The target was a DUF6894 domain-containing protein from Rhizobiaceae.

Target sequence: MPHFYFNLVDHEGFSGGEEAYAFPDVATALVEAEIVLAEMALDGLPQGPLGRLEVEVLDEARVCVGKVSLELRRQIFP

Starting nanobody, numbered sequentially along the chain: QVQLVESGGGLVQAGGSLRLSCTASGYTLSRYTRAWYRQAPGKERELVAAIEVDGDINYADSVKGRFTISRDNTKNTVSLQMDSLKPEDTAVYYCNAEKKSKRLDLSYHFWGQGTQVTVSS

Folding the sequences together gives this model.
Amino acid sequence: MPHFYFNLVDHEGFSGGEEAYAFPDVATALVEAEIVLAEMALDGLPQGPLGRLEVEVLDEARVCVGKVSLELRRQIFP
Amino acid sequence: QVQLVESGGGLVQAGGSLRLSCTASGYTLSRYTRAWYRQAPGKERELVAAIEVDGDINYADSVKGRFTISRDNTKNTVSLQMDSLKPEDTAVYYCNAEKKSKRLDLSYHFWGQGTQVTVSS
């Protein structure tokens, strides 16, 4: 079963685990990344012009093979 | 956008005390782990104290019994009372707020700018 690494990325920096996680394929790994982003968003999405969270999925060679992102835009009309 | 502002640093004699404070603007960080880290010249940044969402507290072994972390969610503030200070405590102290995911050991951080603490012998 292939293994993947995950990084959480924003404008302030990023964090990534040193551990790999086993998934059947990239598509399944991306679904897990989507769940992580939903969990992070439960306490509120980043706001403002740079409010974005992204999870990168990397293969065993640390090459990026997929990404999932969330972004909140808010506009108040006069 | 969240900003963390530290205060309370400075110069103090060995054996003295300081109280650091960190106030967040923007979001209320009541659902975040709040922590203090420090970094001395030539050393890696290290955890000093953390207070979890559920109130669990962790201290570095080097500060246990001397430092006390507390939080006030109504003021969006975390504080560090530092007693019996030693020259080895000299460092830049950083306020931190962290939201962790249980699934993949990923986290989202906010950091303060840091405040200098200098303990003279």

All structures and binding effects described here were inferred by computation, and none was observed experimentally.

Step 1 introduced S101H and L104Q into the binder's CDR3, and predicted binding was reduced. The mutations enlarged a small polar side chain and made a hydrophobic one polar. Neither the mutant nor the starting design had a reliable pose, so no contact could explain the result. The starting design remained the parent, the best design so far.

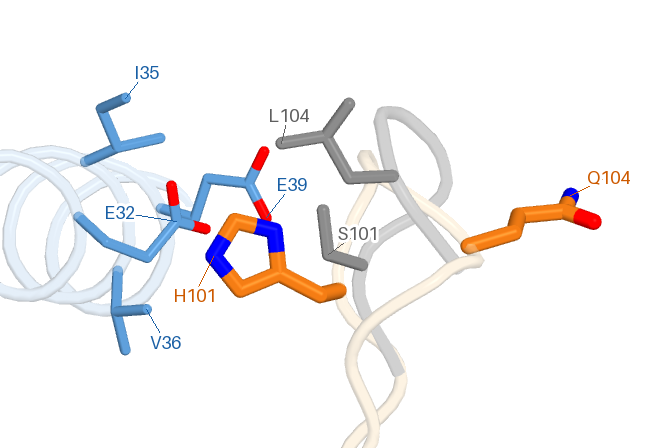
S101H and L104Q near target Glu32, Ile35, Val36 and Glu39, with old side chains gray (overlaid on the new pose), new ones orange and target residues blue. Dashes in these pictures mark polar contacts in a single prediction; some don't hold up in repeat predictions, and the text doesn't count them.

Step 2 combined Y27R in CDR1 with D105N in CDR3 and left predicted binding essentially unchanged. Both mutations made the binder more positive, which might have suited this acidic target, but its placement stayed uncertain. The parent was kept.

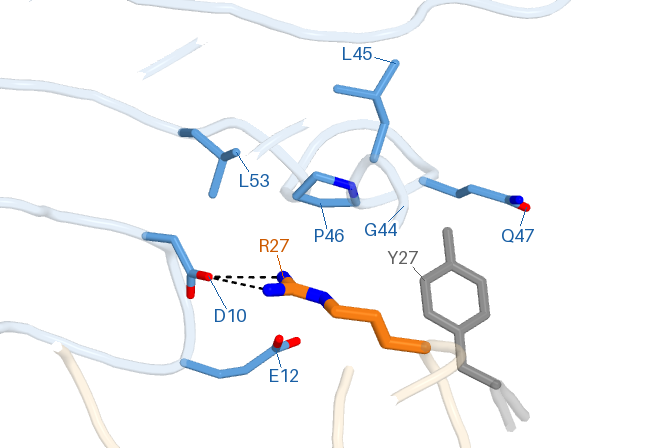
Y27R with target Asp10, Glu12 and Gly44 to Gln47.

In step 3, R31T in CDR1 and Y108D in CDR3 left predicted binding about the same. Unlike the parent, this mutant had a pose that could be interpreted. Binder Thr31 packed against target Asp43, and binder Asp108 against target Leu8. Asp108 also lay near target Asp10, where repulsion between like charges may have offset any gain. Neither mutation was retained.

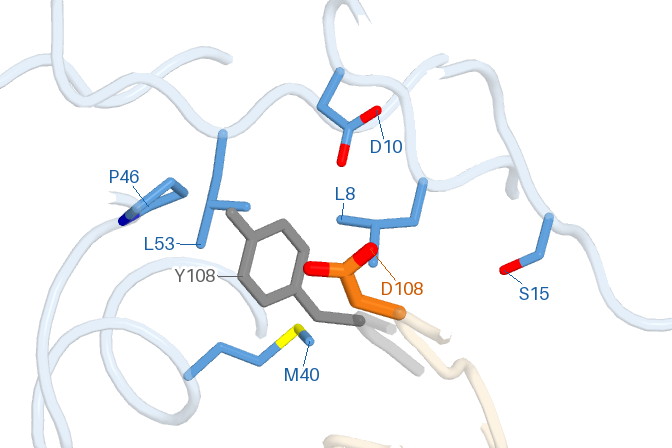
Y108D with target Leu8, Asp10, Met40 and Leu53.

Step 4 paired S101N with L106A, both in CDR3, and reduced predicted binding. Alanine removed most of the hydrophobic side chain at position 106, but without a dependable pose the loss could not be traced to it. The pair was discarded.

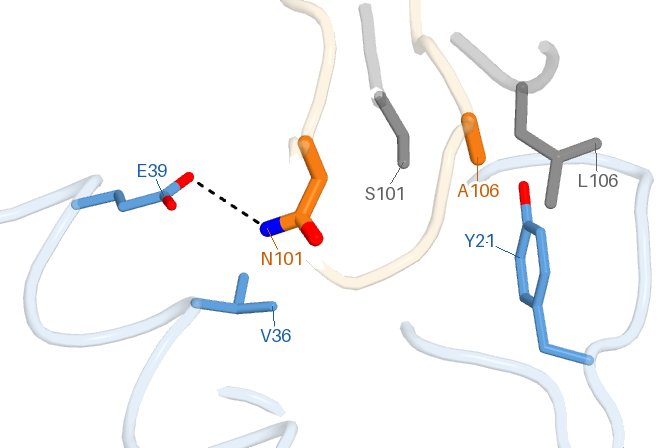
S101N and L106A near target Tyr21, Val36 and Glu39, with the old binder overlaid on the new pose.

With the CDR3 mutations R103S and S107T in step 5, predicted binding was again reduced. The loop lost a positive charge and gained a methyl group. Its contacts remained undefined, and the parent stood.

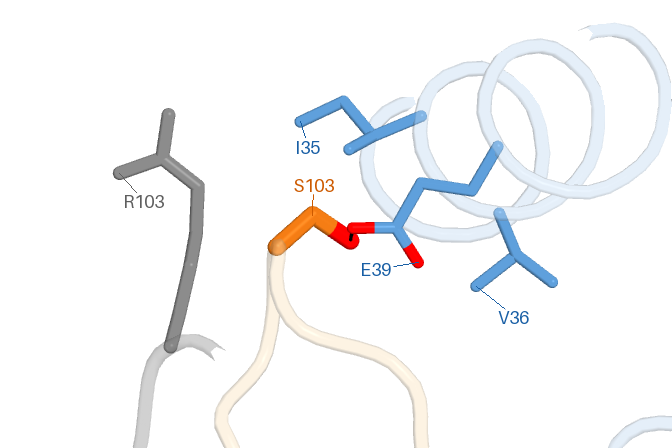
R103S near target Ile35, Val36 and Glu39, with the old binder overlaid on the new pose.

Step 6 tested Y27Q in CDR1 and L106Y in CDR3, which reduced predicted binding and were dropped. One loop lost an aromatic ring and the other gained one, but no trustworthy pose showed which mattered.

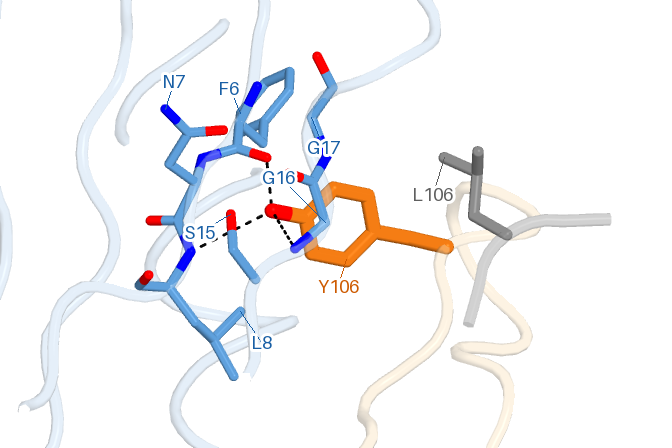
L106Y near target Phe6, Asn7, Leu8 and Ser15, with the old binder overlaid on the new pose.

R31L in CDR1 and L106N in CDR3 followed in step 7, and predicted binding was reduced. A charged position became hydrophobic and a hydrophobic one became polar. The binder again lacked a clear placement, and the parent was kept.

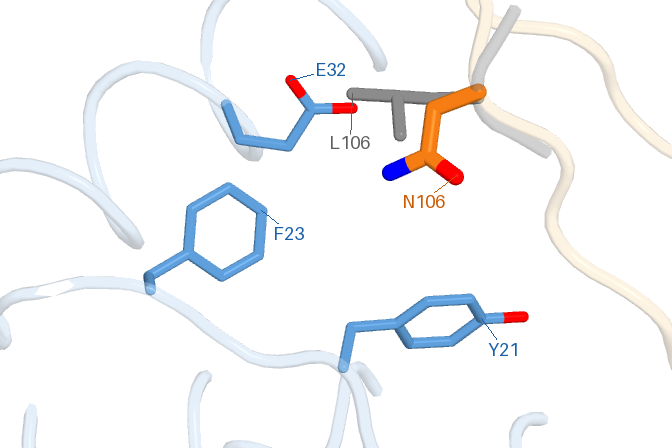
L106N near target Tyr21, Phe23 and Glu32, with the old binder overlaid on the new pose.

Step 8 made R103F and L106S in CDR3, also reducing predicted binding, and the mutant was set aside. Its contacts were uncertain. Alanine, tyrosine, asparagine and serine at position 106 had now each accompanied a loss. This hinted at a preference for a sizeable aliphatic side chain, although each had come with a second mutation.

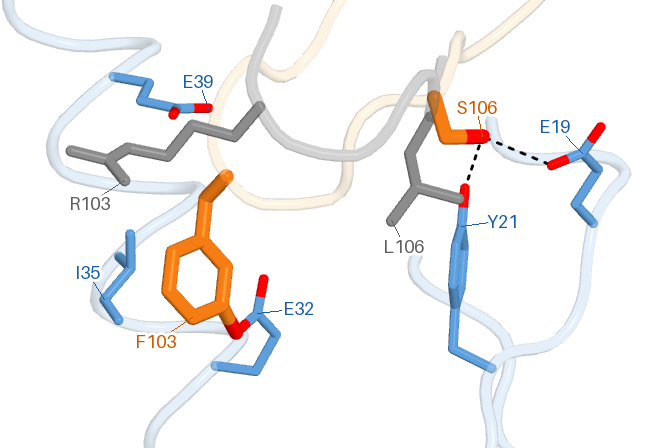
R103F and L106S near target Glu19, Tyr21, Glu32 and Glu39, with the old binder overlaid on the new pose.

In step 9, S101R and L104F reduced predicted binding. Both added bulk to CDR3, but the pose was too uncertain to show whether crowding was responsible. Neither was carried forward.

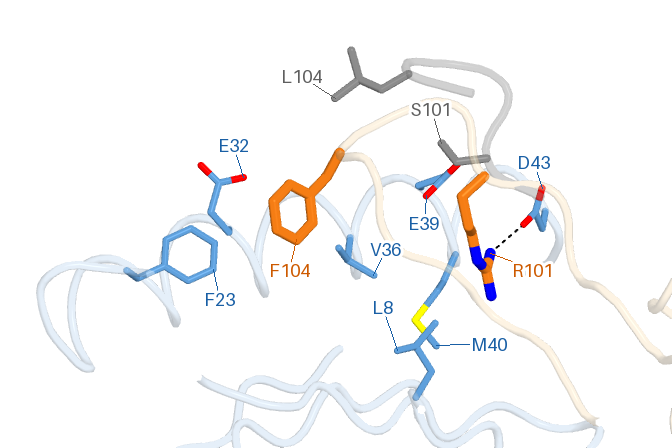
S101R and L104F near target Glu32, Val36, Glu39 and Met40, with the old binder overlaid on the new pose.

Step 10 combined S101N with R103W, and predicted binding was reduced. Tryptophan replaced a flexible, charged CDR3 side chain with a large, rigid ring system. No reliable contacts emerged, and the parent was retained.

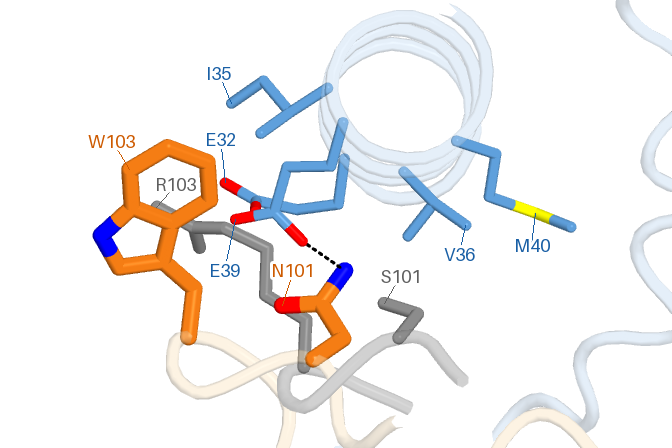
S101N and R103W with target Glu32, Ile35, Val36 and Glu39.

The CDR3 pair S101R and S107A, in step 11, likewise reduced predicted binding and was rejected. The pose remained unresolved. Every replacement of binder Ser101 had been larger and had accompanied a loss, suggesting, without isolating the effect, that a small residue suited the position.

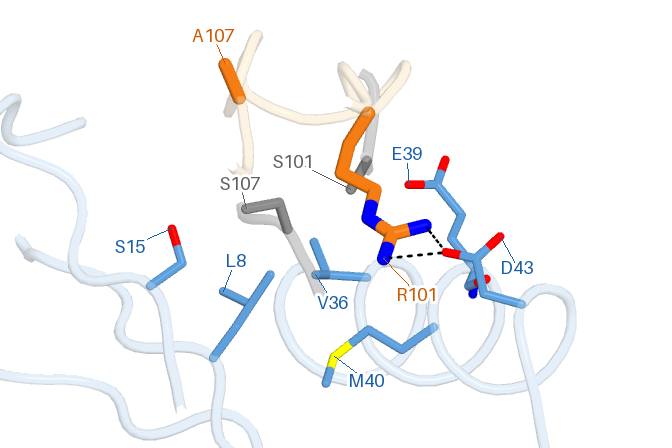
S101R and S107A with target Leu8, Ser15, Glu39 and Asp43.

For R103W and L104M in step 12, predicted binding was reduced. These mutations left two adjacent CDR3 positions hydrophobic, but gave no credible pose from which to explain the result. The parent stayed in place.

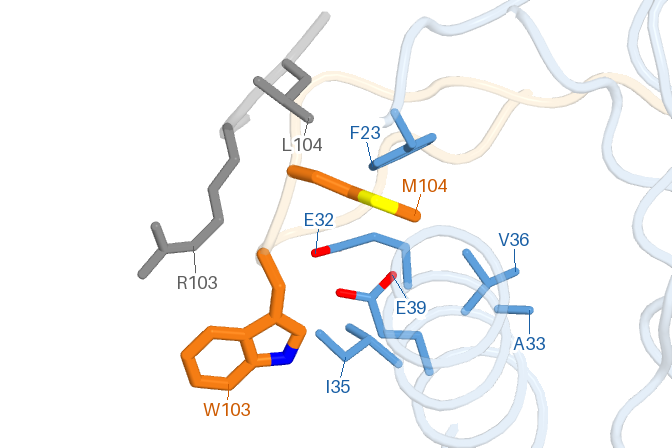
R103W and L104M near target Glu32, Ile35, Val36 and Glu39, with the old binder overlaid on the new pose.

Step 13 introduced R103H and Y108I into CDR3, with predicted binding effectively unchanged. Here the contacts could be read. Binder His103 hydrogen-bonded to target Glu32 and packed on the helix at Glu32, Ile35 and Val36, while its backbone hydrogen-bonded to Glu39. Binder Ile108 rested on target Leu8 and Met40. These chemically reasonable pairings did not explain the lack of gain, and the mutations were not kept.

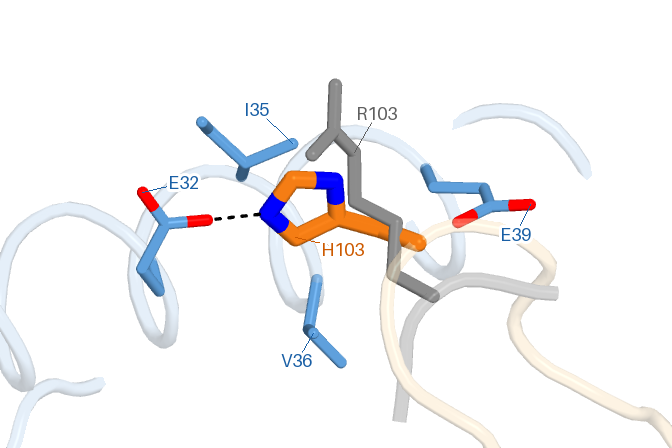
R103H with target Glu32, Ile35, Val36 and Glu39.

In step 14, Y32L in CDR1 and L106I in CDR3 improved predicted binding, and the mutant became the parent. Where the old parent had no settled pose, binder Ile106 now packed between a target strand (Phe6, Asn7 and Leu8) and the helix (Val36 and Met40). Isoleucine kept the hydrophobic bulk of leucine but branched closer to the backbone, which may have fitted this largely nonpolar site better. Binder Leu32 only grazed target Asp43. The contacts pointed toward Ile106, but the two mutations were not tested separately.

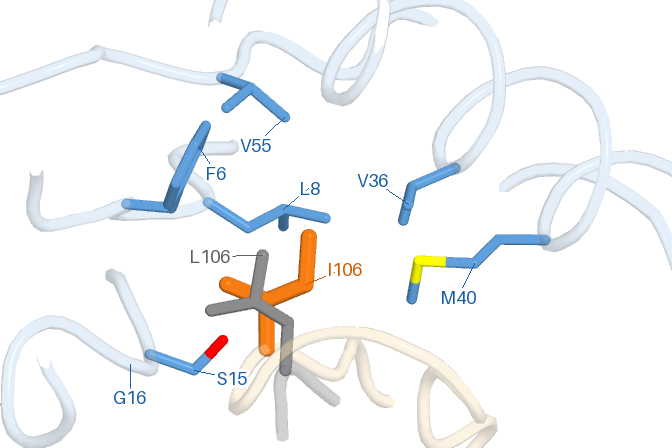
L106I with target Phe6, Leu8, Val36 and Met40.

Step 15 added K99R and Y108R in CDR3. Predicted binding was greatly improved, and both were carried forward. Binder Lys99 had packed on target Met40 and Asp43 and formed a salt bridge with Asp43. Arg99 preserved these contacts and also reached Leu42. Binder Arg108 kept the tyrosine's packing on target Leu8, Met40 and Leu53 and its hydrogen bonds to the backbone of Met40 and Gly44, losing only the contact with Pro46. Arginine plausibly suited both sites because its long stem can lie on nonpolar residues while its charged tip donates hydrogen bonds.

Elsewhere, binder Phe110 gained packing on target Asp43. Binder Val2 and Tyr27 lost hydrogen bonds to target Gln47 and Asp43, respectively, and binder Arg31 lost its salt bridge with Asp43. The contact changes alone did not account for so large a gain, nor could it be assigned to one mutation.

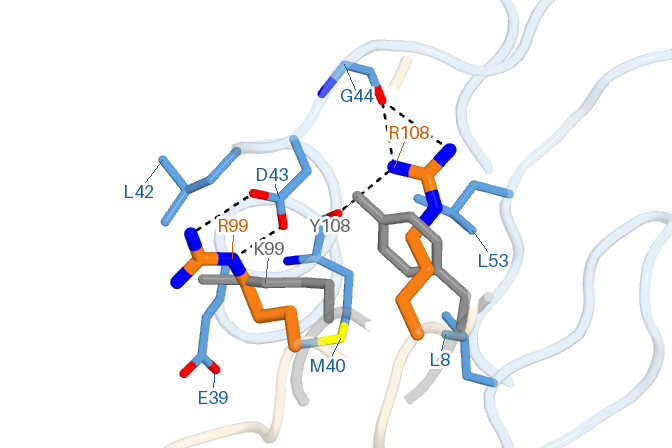
K99R and Y108R with target Leu8, Met40, Leu42, Asp43, Gly44 and Leu53.

Step 16 made L29V and R31E in CDR1 and improved predicted binding, giving a new parent. Neither position touched the target consistently before or after. Binder Thr28, however, gained a hydrogen bond to target Asp43, while binder Tyr27 stopped packing on Asp43 and Gly44. The benefit was therefore probably indirect, perhaps through a shift in CDR1.

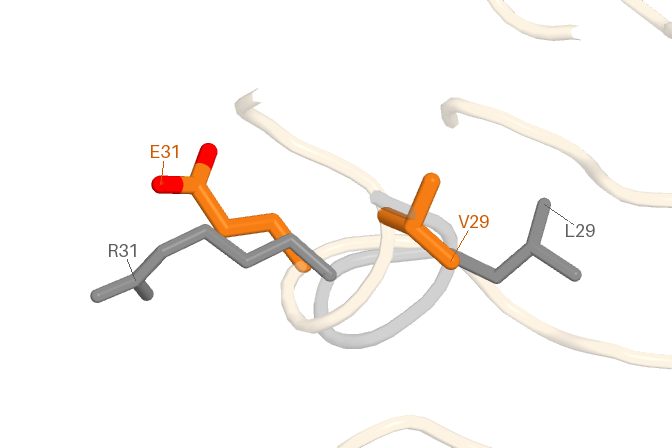
L29V and R31E, with no target residue close enough to be drawn.

In step 17, L32F in CDR1 and K102A in CDR3 reduced predicted binding. Binder Phe32 packed on target Asp43 as leucine had, but Ala102 lacked the backbone hydrogen bond that Lys102 had made to target Glu39. Binder Ser101 also lost its hydrogen bond to Glu39, Thr28 its hydrogen bond to Asp43, and Arg99 its packing on Leu42. Because alanine has the same backbone groups as lysine, these losses suggested that the loops had moved, which either mutation could have caused. The parent was retained.

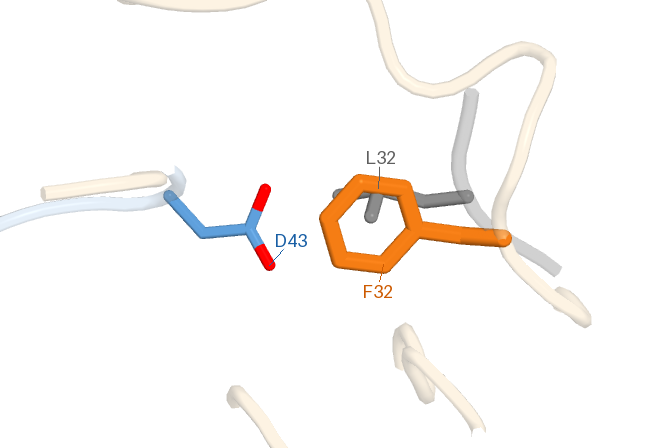
L32F with target Asp43.

Step 18 combined R99L with the reversion I106L, both in CDR3, and predicted binding was greatly reduced. Binder Leu99 kept only the packing on target Met40, losing Leu42 and all contact with Asp43, including the salt bridge. Binder Leu106 still lay on target Phe6, Asn7 and Leu8, but touched Ser15 instead of Val36 and Met40 on the helix. Around target Asp43, binder Val2 and Leu32 lost their packing and Thr28 its hydrogen bond. New backbone hydrogen bonds from binder Val29 and Ser30 to Asp43, and packing of Val29 on Leu42, evidently did not compensate. Both the lost charge pair and the altered packing probably contributed, and the mutant was discarded.

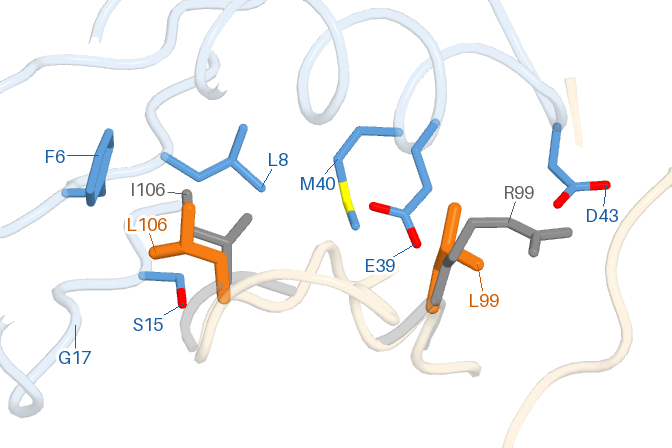
R99L and I106L with target Phe6, Leu8, Ser15, Met40 and Asp43.

The best design was that of step 16, carrying L29V, R31E, Y32L, K99R, L106I and Y108R. Its predicted binding was greatly improved over the start, and its modelled interface was well defined.

Final sequence: QVQLVESGGGLVQAGGSLRLSCTASGYTVSELTRAWYRQAPGKERELVAAIEVDGDINYADSVKGRFTISRDNTKNTVSLQMDSLKPEDTAVYYCNAERKSKRLDISRHFWGQGTQVTVSS

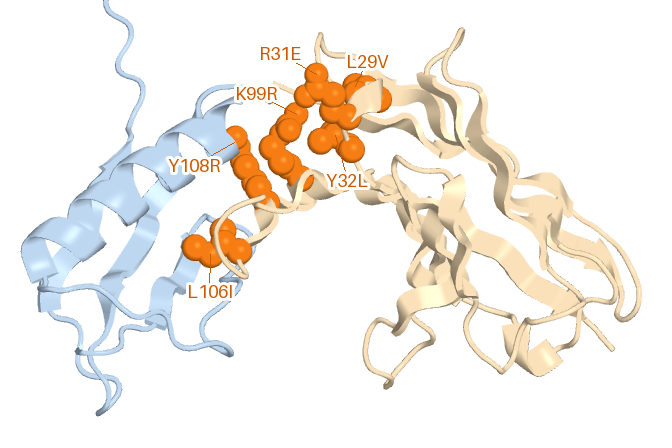
The final complex, with the target pale blue, the binder pale orange and side chains that differ from the start shown as orange spheres.

Overall, the predictions favored a CDR3 that covered the target's hydrophobic patch and paired with the acidic residues around it. They favored isoleucine at binder position 106, spanning target Phe6, Leu8, Val36 and Met40, beside Leu104 on Phe6, Tyr21 and Val36. Long, positive side chains suited the edges: binder Arg99 paired with target Asp43, Arg103 with Glu32, and Arg108 lay on Leu8, Met40 and Leu53 while hydrogen-bonding to the target backbone.

Polar contacts completed the modelled interface. Binder Ser101 and the Lys102 backbone held target Glu39, Asp105 hydrogen-bonded along the target backbone from Gly16 to Glu19, and the Ser107 backbone bonded to Ser15. Binder Val2, Thr28, Leu32 and Phe110 gathered around target Asp43.

The predictions disfavored designs with an uncharged residue at 99, larger residues at 101, alanine at 102, serine or large hydrophobic rings at 103, replacements for Leu104, or small, polar or aromatic residues at 106. An acid at 108, near target Asp10, brought no gain. Because all mutations were made in pairs, these single-position preferences remained inferences.